Scientist: A proline sits on a strand, beside a leucine and a valine, at this site on PRTRC system protein C from Tetragenococcus.

The target sequence is: MTKLKYGETTLPVGDNVTEEDGKASLARICPELSNATSEVTYEDGEKVIEFKVQSGTKGAGRIVARYNGEDLTLPEGTTAEDAKKSLSVVYPELANASIPEGELIDGDIIYNFKVQSGTKGIIA

The starting nanobody is: EVQLVESGGGVVQPGGSLRLSCVASRITSRMLVNAWYRQTPGNQRDWLATIIGDSDTFYADSVKGRFTVSRDNAKNTVYLQMNSLRPEDTALYYCRDEMRGYWGQGTLVTVSS

Predicted structure:
């Protein structure tokens, strides 16, 4: 049994998946993984291929993209722009969202995305 | 609460086919990574198949060549096509959203003459 791991997500893929094939598959849903490094470990006799994004910001715990009451945990080193891209695969309305400031909470960086509802008239 | 709903289970003769469906009942967002599992009484759930994105699929050896996992993004639905069914395929079948960790309640497949 081989499992792929990125961030906090671990998923089974069977016995014959190479590091390159696993990365290619995951990069279709998490584009930041296209340039990820990989490490093979064994947990309870099962092969685990773990992918890590080359970081722009080091030292943070998890990277969490939050939207509409749901959290998407992303690999260590994910940038705010990559977080938006990944979340936009799930929520297409976020494609044009602005990048929120990250909030450091218990070692995690949390990006709380919000959609700007249409144009509202703001009277100065 | 259950956020995935499996359907399509039933009774079928050996050699027959069934197609299972898995629909997100409370998720308005796209599912990206899904897997199918099955369980017989007194045993742990066995992994059967994983789909990543639209078409990257992976199978346990016990079902390779007989089962096919697929996805219809317009319907936010994941399918398991089961062909050449055998009595040992009798089980409760579950789908899972692997990124969110959600399970369905299962759909029963019985393969008997």
């Amino acid at each position: 049994m081989t499992k792929l791991k990125y961030g906090e997500t671990t998923l089974p893929v069977g016995d014959n998946v190479t590091e390159e094939d696993g990365k290619a598959s995951l990069a279709r849903i998490c584009p930041e993984l296209s340039n990820a490094t990989s490490e093979v470990t064994y947990e309870d006799g099962e092969k685990v291929i773990e992918f890590k994004v080359q970081s722009g910001t080091k030292g943070a715990g998890r990277i969490v993209a939050r939207y509409n009451g749901e959290d998407l945990t992303l690999p260590e080193g994910t940038t705010a722009e990559d977080a938006k891209k990944s979340l936009s695969v799930v929520y297409p309305e976020l494609a044009n969202a602005s990048i929120p400031e990250g909030e450091l909470i218990d070692g995690d960086i949390i990006y709380n995305f919000k959609v700007q509802s249409g144009t509202k008239g703001i009277i100065a | 609460e259950v956020q995935l709903v499996e359907s399509g289970g039933g009774v079928v003769q050996p050699g027959g086919s069934l197609r299972l469906s898995c629909v997100a009942s409370r998720i308005t967002s796209r599912m990206l990574v899904n897997a199918w599992y099955r369980q017989t009484p007194g045993n742990q759930r066995d992994w059967l198949a994983t789909i990543i994105g639209d078409s990257d699929t992976f199978y346990a050896d016990s079902v390779k060549g007989r089962f096919t996992v697929s996805r219809d993004n317009a319907k936010n639905t994941v399918y398991l096509q089961m062909n050449s069914l055998r009595p040992e395929d009798t089980a409760l079948y579950y789908c899972r959203d692997e990124m969110r960790g959600y399970w369905g309640q299962g759909t029963l497949v019985t393969v008997s003459s």

With both chains numbered sequentially, rather than by an antibody scheme, how do they meet?

Colleague: All structures and outcomes here are computed predictions, so real binding may differ. The binder's framework W47 and CDR2 residue T50 meet that proline, target P12. CDR2 also reaches the target helix bearing S25, R28 and I29. CDR1 touches target L11, I29 and V89 through Y91, while CDR3 reaches target L11, E70 and L72.

Scientist: With that design as the baseline, what does I52T in the binder do?

Colleague: It is predicted to be strongly deleterious. In CDR2, I52 lies against target L11, S25 and I29, whereas the threonine variant has no reliable placement. A smaller, more polar side chain probably fills this largely hydrophobic space poorly.

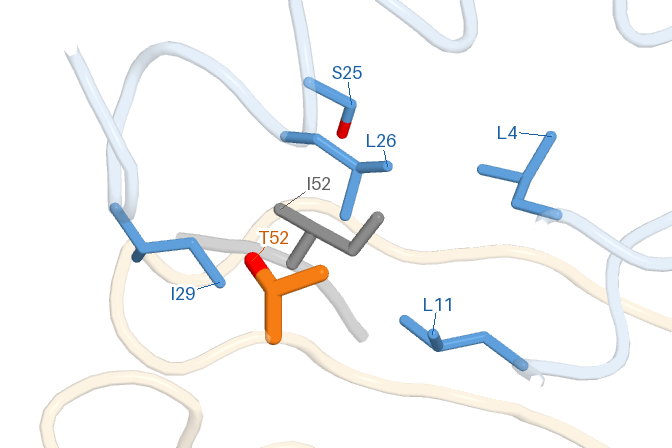
Binder change I52T, with the old side chain gray, the new one orange, and target L11, S25, L26 and I29 blue. The close-ups each come from a single predicted structure, whose polar contacts are dashed; the text counts only contacts that most of the models share.

Scientist: What about I27E/T50F?

Colleague: That is a far poorer predicted binder. I27 in CDR1 only grazes target E70, while binder T50 hydrogen-bonds to the backbone of target P12. Phenylalanine cannot make that bond, but with paired changes and no dependable pose, neither can be singled out.

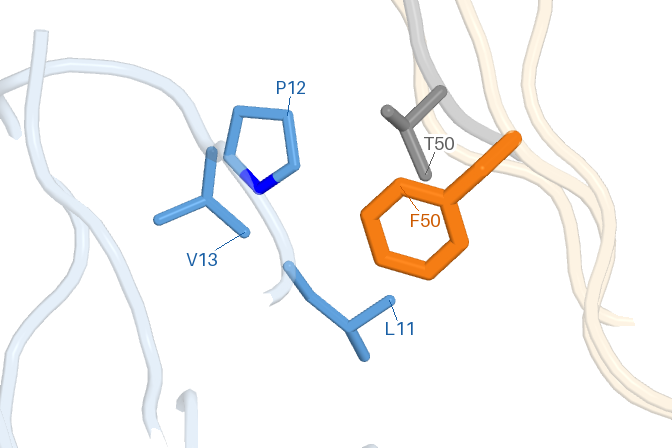
Binder change T50F beside target L11, P12 and V13.

Scientist: How does D56R/R100H fare?

Colleague: This step is predicted to be deleterious. In CDR2, R56 keeps the hydrogen bond to target S25 but trades a salt bridge with target R28 for one with D21. In CDR3, H100 loses the bridge to target E70. The new charge pair apparently does not repay the losses.

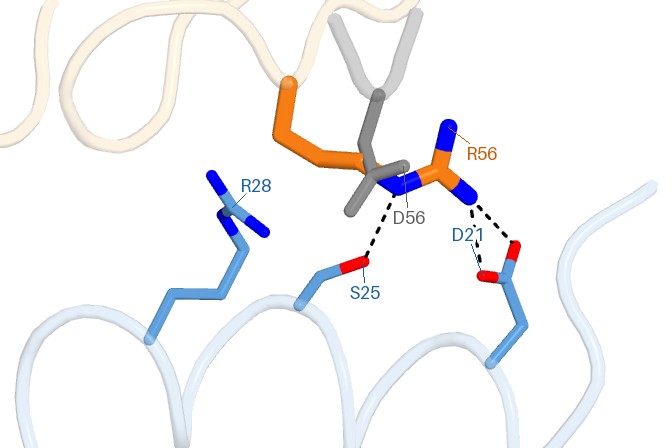
Binder change D56R with target D21, S25 and R28.

Scientist: And R30V, in CDR1?

Colleague: It is predicted to be neutral, so the baseline stays. The arginine only brushes target V89 and V90, while valine settles against target L72 and V90. That gain may be offset as binder L32 loses target V90 and binder R100 loses target E70.

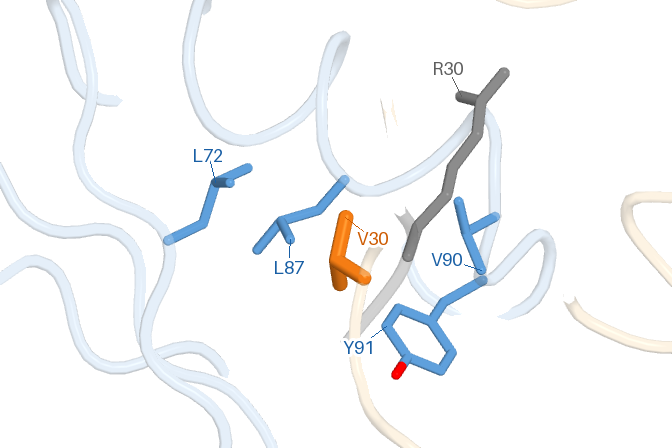
R30V near target L72, V90 and Y91, with the old binder laid onto the new pose.

Scientist: What happens with F58T?

Colleague: It gives a better predicted binder and becomes the baseline. The CDR2 phenylalanine rests on target V13 and V17. Threonine keeps V13 and adds a hydrogen bond to the backbone of target G14, which plausibly explains the gain. Elsewhere, binder E98 picks up target P12, while binder L32 and D56 lose their packing against target V89 and R28, respectively.

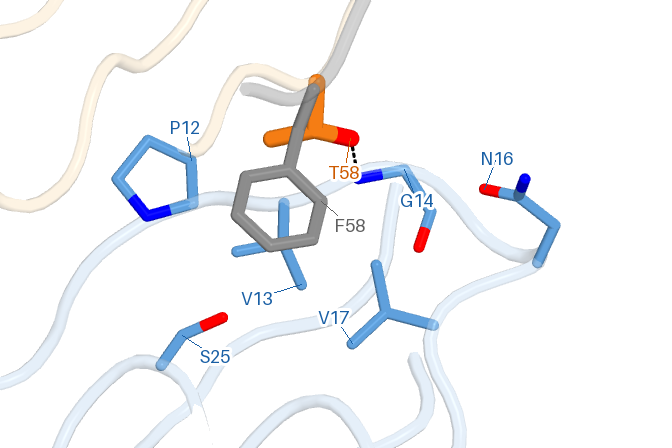
Binder change F58T with target V13, G14 and V17.

Scientist: What does D56S do on that baseline?

Colleague: The prediction is deleterious. Serine still touches and hydrogen-bonds to target S25, but the salt bridge to target R28 is gone. This change stands alone, so it suggests that the negative charge at binder position 56 is itself useful.

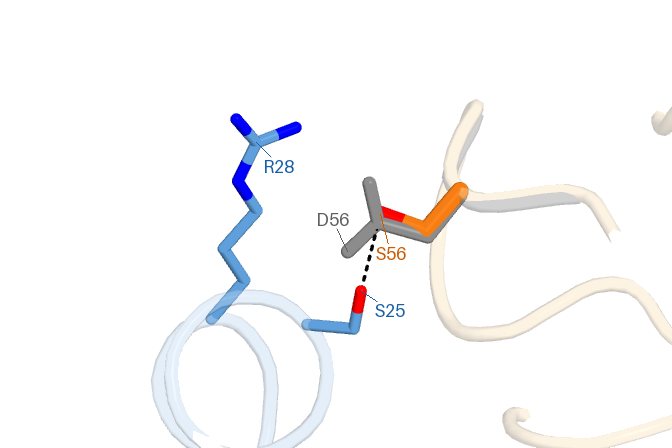
D56S with target S25 and R28, the old binder superimposed on the new pose.

Scientist: How about T28I/L32Y, both in CDR1?

Colleague: Together they make a poorer predicted binder. Binder T28 skims target N68, E70 and Y91, and isoleucine there holds no consistent contact. Binder Y32 keeps target I29 but exchanges V90 for R28 and V89. The larger ring may suit that surface less than leucine, although its effect is not isolated.

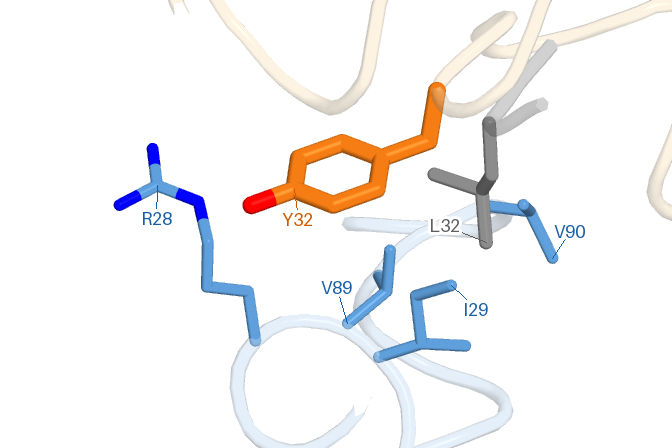
Binder change L32Y among target R28, I29, V89 and V90.

Scientist: What comes of E98D/M99Q in CDR3?

Colleague: The pair is predicted to be beneficial and is carried forward. The shorter D98 keeps target L11 but leaves P12. Binder M99 rests on target Y6, whereas the polar Q99 only grazes Y6 and T9. Binder L32 regains target V89, and the bridge from binder R100 to target E70 drops out in this structure. These mostly lighter contacts do not explain the gain.

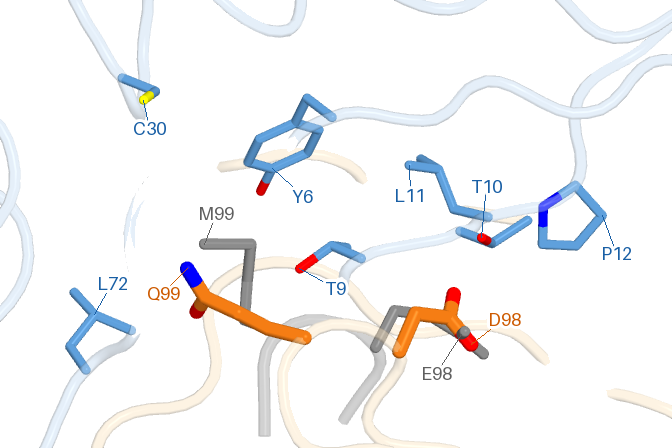
Binder changes E98D/M99Q near target Y6, T9, L11 and P12.

Scientist: And I52S?

Colleague: A much poorer predicted binder results. In the baseline, I52 nestles among target L11, S25, L26 and I29, and with serine no convincing complex emerges. As with threonine, the likely cause is the loss of nonpolar bulk between the target's strand and helix.

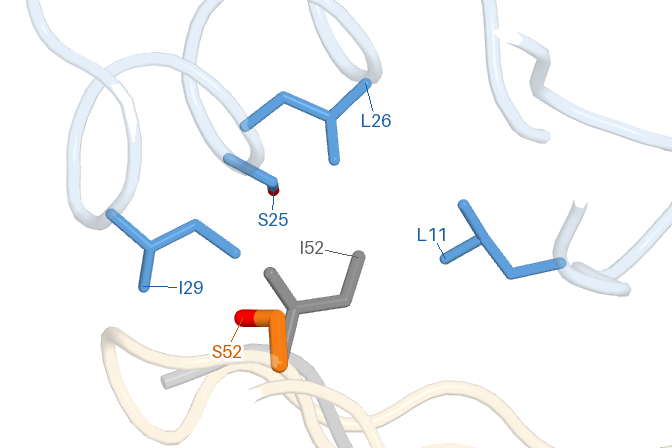
I52S with target L11, S25, L26 and I29, the variant laid onto the earlier pose.

Scientist: What does T50R give?

Colleague: It is predicted to be severely deleterious. The baseline has threonine's hydrogen bond to the backbone of target P12, while the variant cannot be placed with confidence. Arginine can donate hydrogen bonds too, but is probably too long for this close approach, and bulk could also have hindered the earlier phenylalanine.

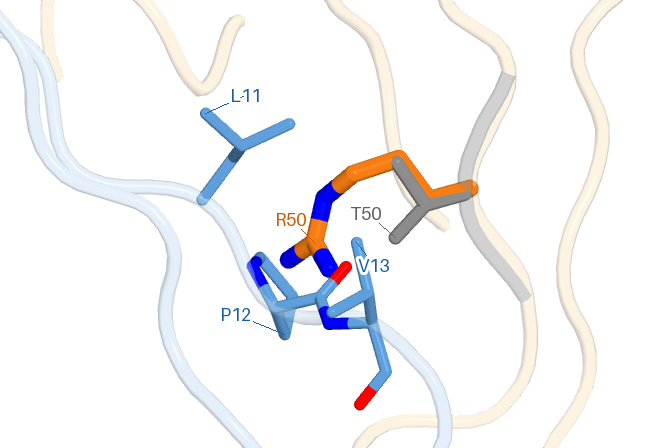
T50R beside target L11, P12 and V13, the variant overlaid on the earlier pose.

Scientist: How does G53S in CDR2 turn out?

Colleague: The prediction is strongly deleterious. Glycine scarcely meets target I29, while serine leans on target R28. Binder M31 gains target I29, but binder I52 loses it, and binder L32 loses target V89. Adding a side chain here may disturb how the neighbours sit on the helix.

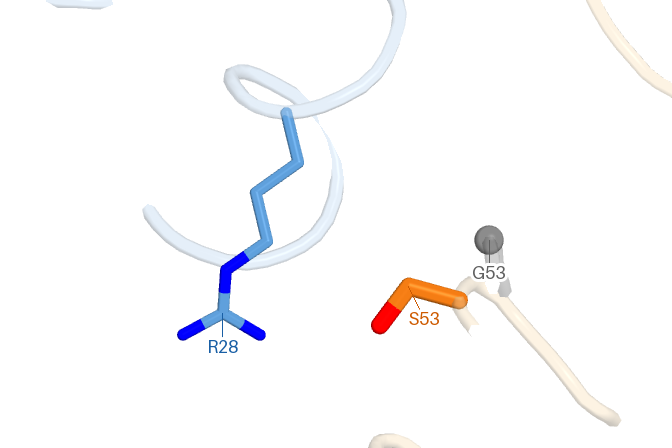
G53S beside target R28, with the old binder laid onto the new pose.

Scientist: What about L32Y/D98Y?

Colleague: This step yields a far poorer predicted binder. Binder Y32 keeps target I29 but loses V89. Binder Y98 adds target P12 to its L11 contact, and binder T50 also gains target L11. The contacts do not account for so large a drop. Both designs with Y32 fall behind, but each carries another change.

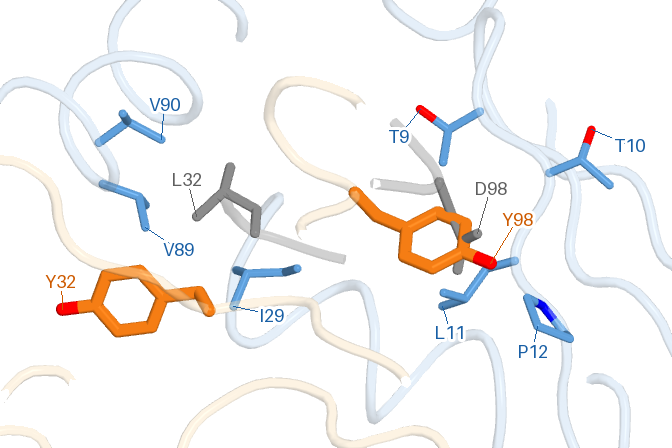
Binder changes L32Y/D98Y with target L11, P12, I29 and V89.

Scientist: And Y102I, in CDR3?

Colleague: That change is predicted to be beneficial and joins the baseline. Neither tyrosine nor isoleucine holds a lasting contact with the target, so the interface offers no explanation. An effect on the loop's shape is possible, but speculative.

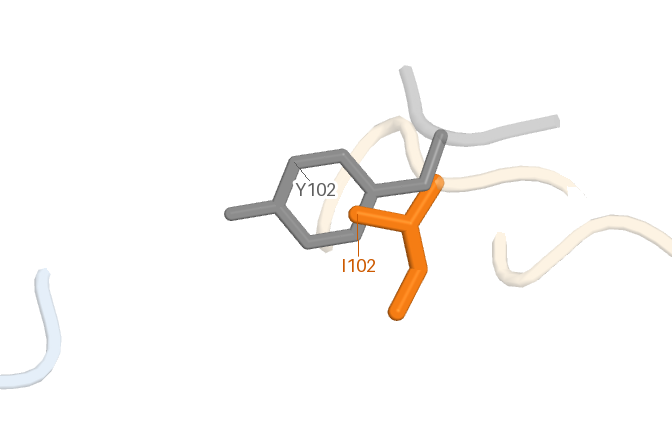
Binder change Y102I, with no target residue close enough to draw.

Scientist: What is the effect of S29A/G53Y?

Colleague: It is predicted to be deleterious. In CDR1, alanine rests on target Y91 as serine does. Binder Y53 spreads over target R28, I29 and V89, where glycine only brushes I29, and binder R30 and R100 gain packing on target P92 and E70, respectively. Yet binder I52 loses target I29, as it does with G53S, which may be their shared cost.

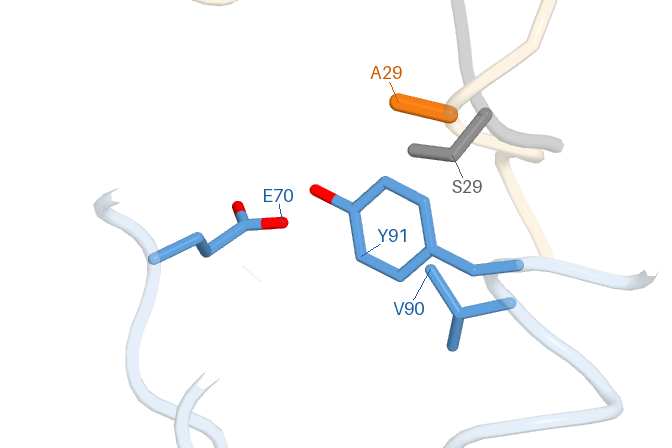
Binder change S29A near target E70, V90 and Y91.

Scientist: How does R30N/L32Q compare?

Colleague: The prediction is neutral, and the baseline is kept. The pose moves, binder N30 gives up arginine's faint touch on target V89 and V90, and binder Q32 lies against target I29 as leucine does. Position 32 therefore seems able to accept a polar side chain, at least in this pairing.

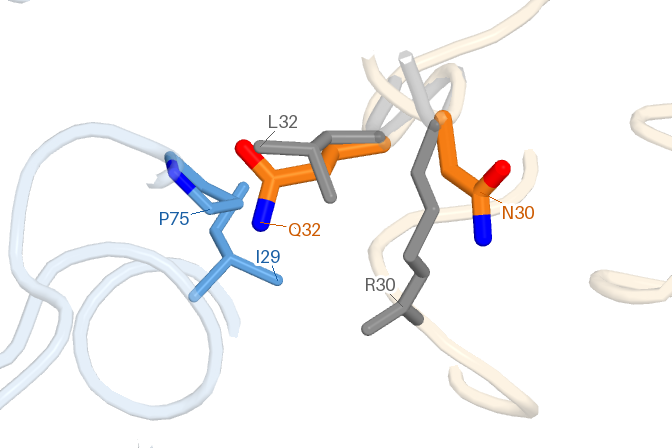
R30N/L32Q with target I29 and P75, the old binder superimposed on the new pose.

Scientist: What about T50F/I52K?

Colleague: It is a much poorer predicted binder, with no trustworthy pose. The changes remove both the hydroxyl that bonds to target P12 and the isoleucine lying among target L11, S25, L26 and I29. Burying lysine's charge there would probably be costly, though either change could be responsible.

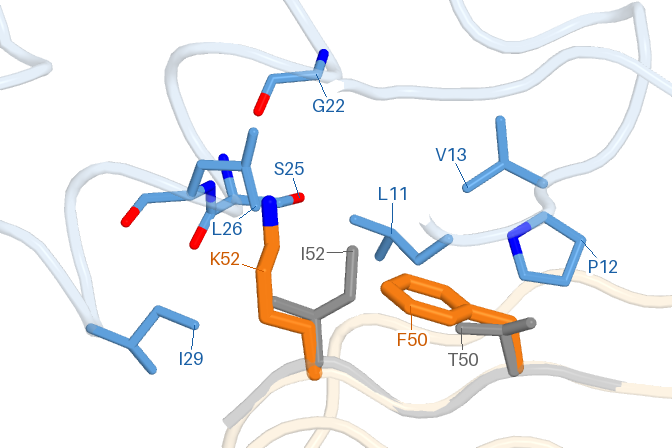
T50F/I52K near target L11, P12, L26 and I29, the variant laid onto the earlier pose.

Scientist: And S29I/R100L?

Colleague: This pair is predicted to be strongly deleterious. In the baseline, binder S29 sits against target Y91, and binder R100 again bridges to target E70. Neither replacement keeps a stable contact, so the added hydrophobic groups appear to bring nothing in return for those losses.

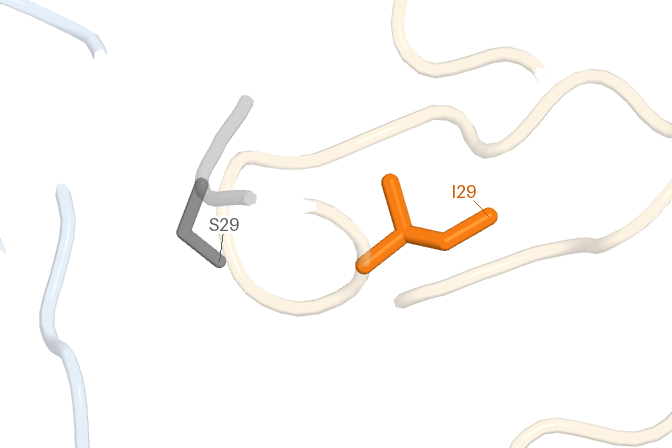
Binder change S29I, with the old binder laid onto the new pose and no target residue close enough to draw.

Scientist: What does T58R/R100T do?

Colleague: It makes a far poorer predicted binder. Binder R58 keeps target V13 and reaches target D21 by a salt bridge and S25 by a hydrogen bond, but gives up the G14 backbone bond. Binder T100 loses target E70, the binder shifts, and its A35 leaves target P12. The new polar contacts seem not to compensate, though the blame cannot be divided.

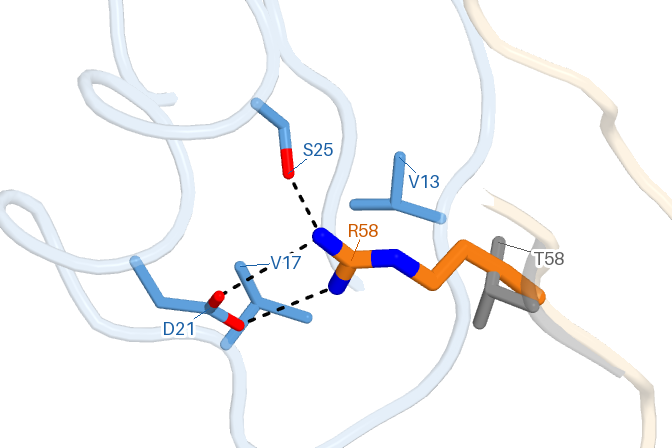
T58R with target V13, V17, D21 and S25, the old binder overlaid on the new pose.

Scientist: Which design is best overall?

Colleague: The one carrying F58T/E98D/M99Q/Y102I. It is a far better predicted binder than the start, and its interface is modelled with confidence.

Its sequence is: EVQLVESGGGVVQPGGSLRLSCVASRITSRMLVNAWYRQTPGNQRDWLATIIGDSDTTYADSVKGRFTVSRDNAKNTVYLQMNSLRPEDTALYYCRDDQRGIWGQGTLVTVSS

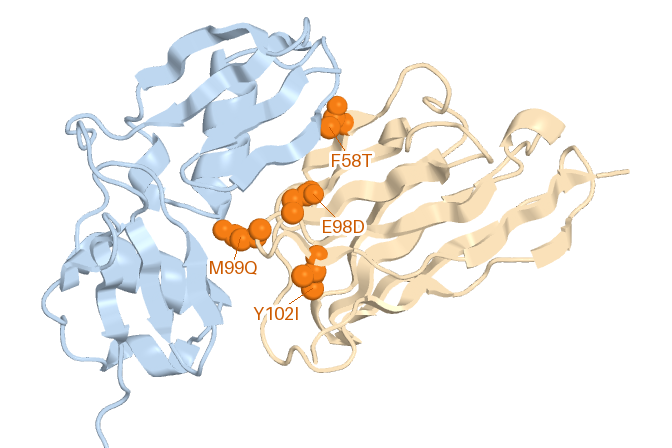
The whole final complex, with the target pale blue, the binder pale orange and the side chains of F58T/E98D/M99Q/Y102I as orange spheres.

Scientist: So what does this target want from a binder?

Colleague: The predictions favor small hydrogen-bonding side chains facing the target's backbone, with binder T50 at P12 and binder T58 at G14. They also favor nonpolar bulk at binder position 52, where isoleucine spans target L11, L26 and I29. Binder W47 and V33 cover target P12 and L11, though no step tests them.

Around that core, an acid at binder position 56 suits target R28. Binder R100 may help through target E70, but it is only replaced alongside other changes, and its bridge comes and goes. Binder D98 and Q99, finally resting on target L11 and L72, are favored as a pair, and binder I102 is favored without a steady contact.

In the binder, the predictions argue against bulky residues at 50, polar or charged ones at 52, losing the acid at 56 and replacing the glycine at 53. More tentatively, they also disfavor tyrosine at 32.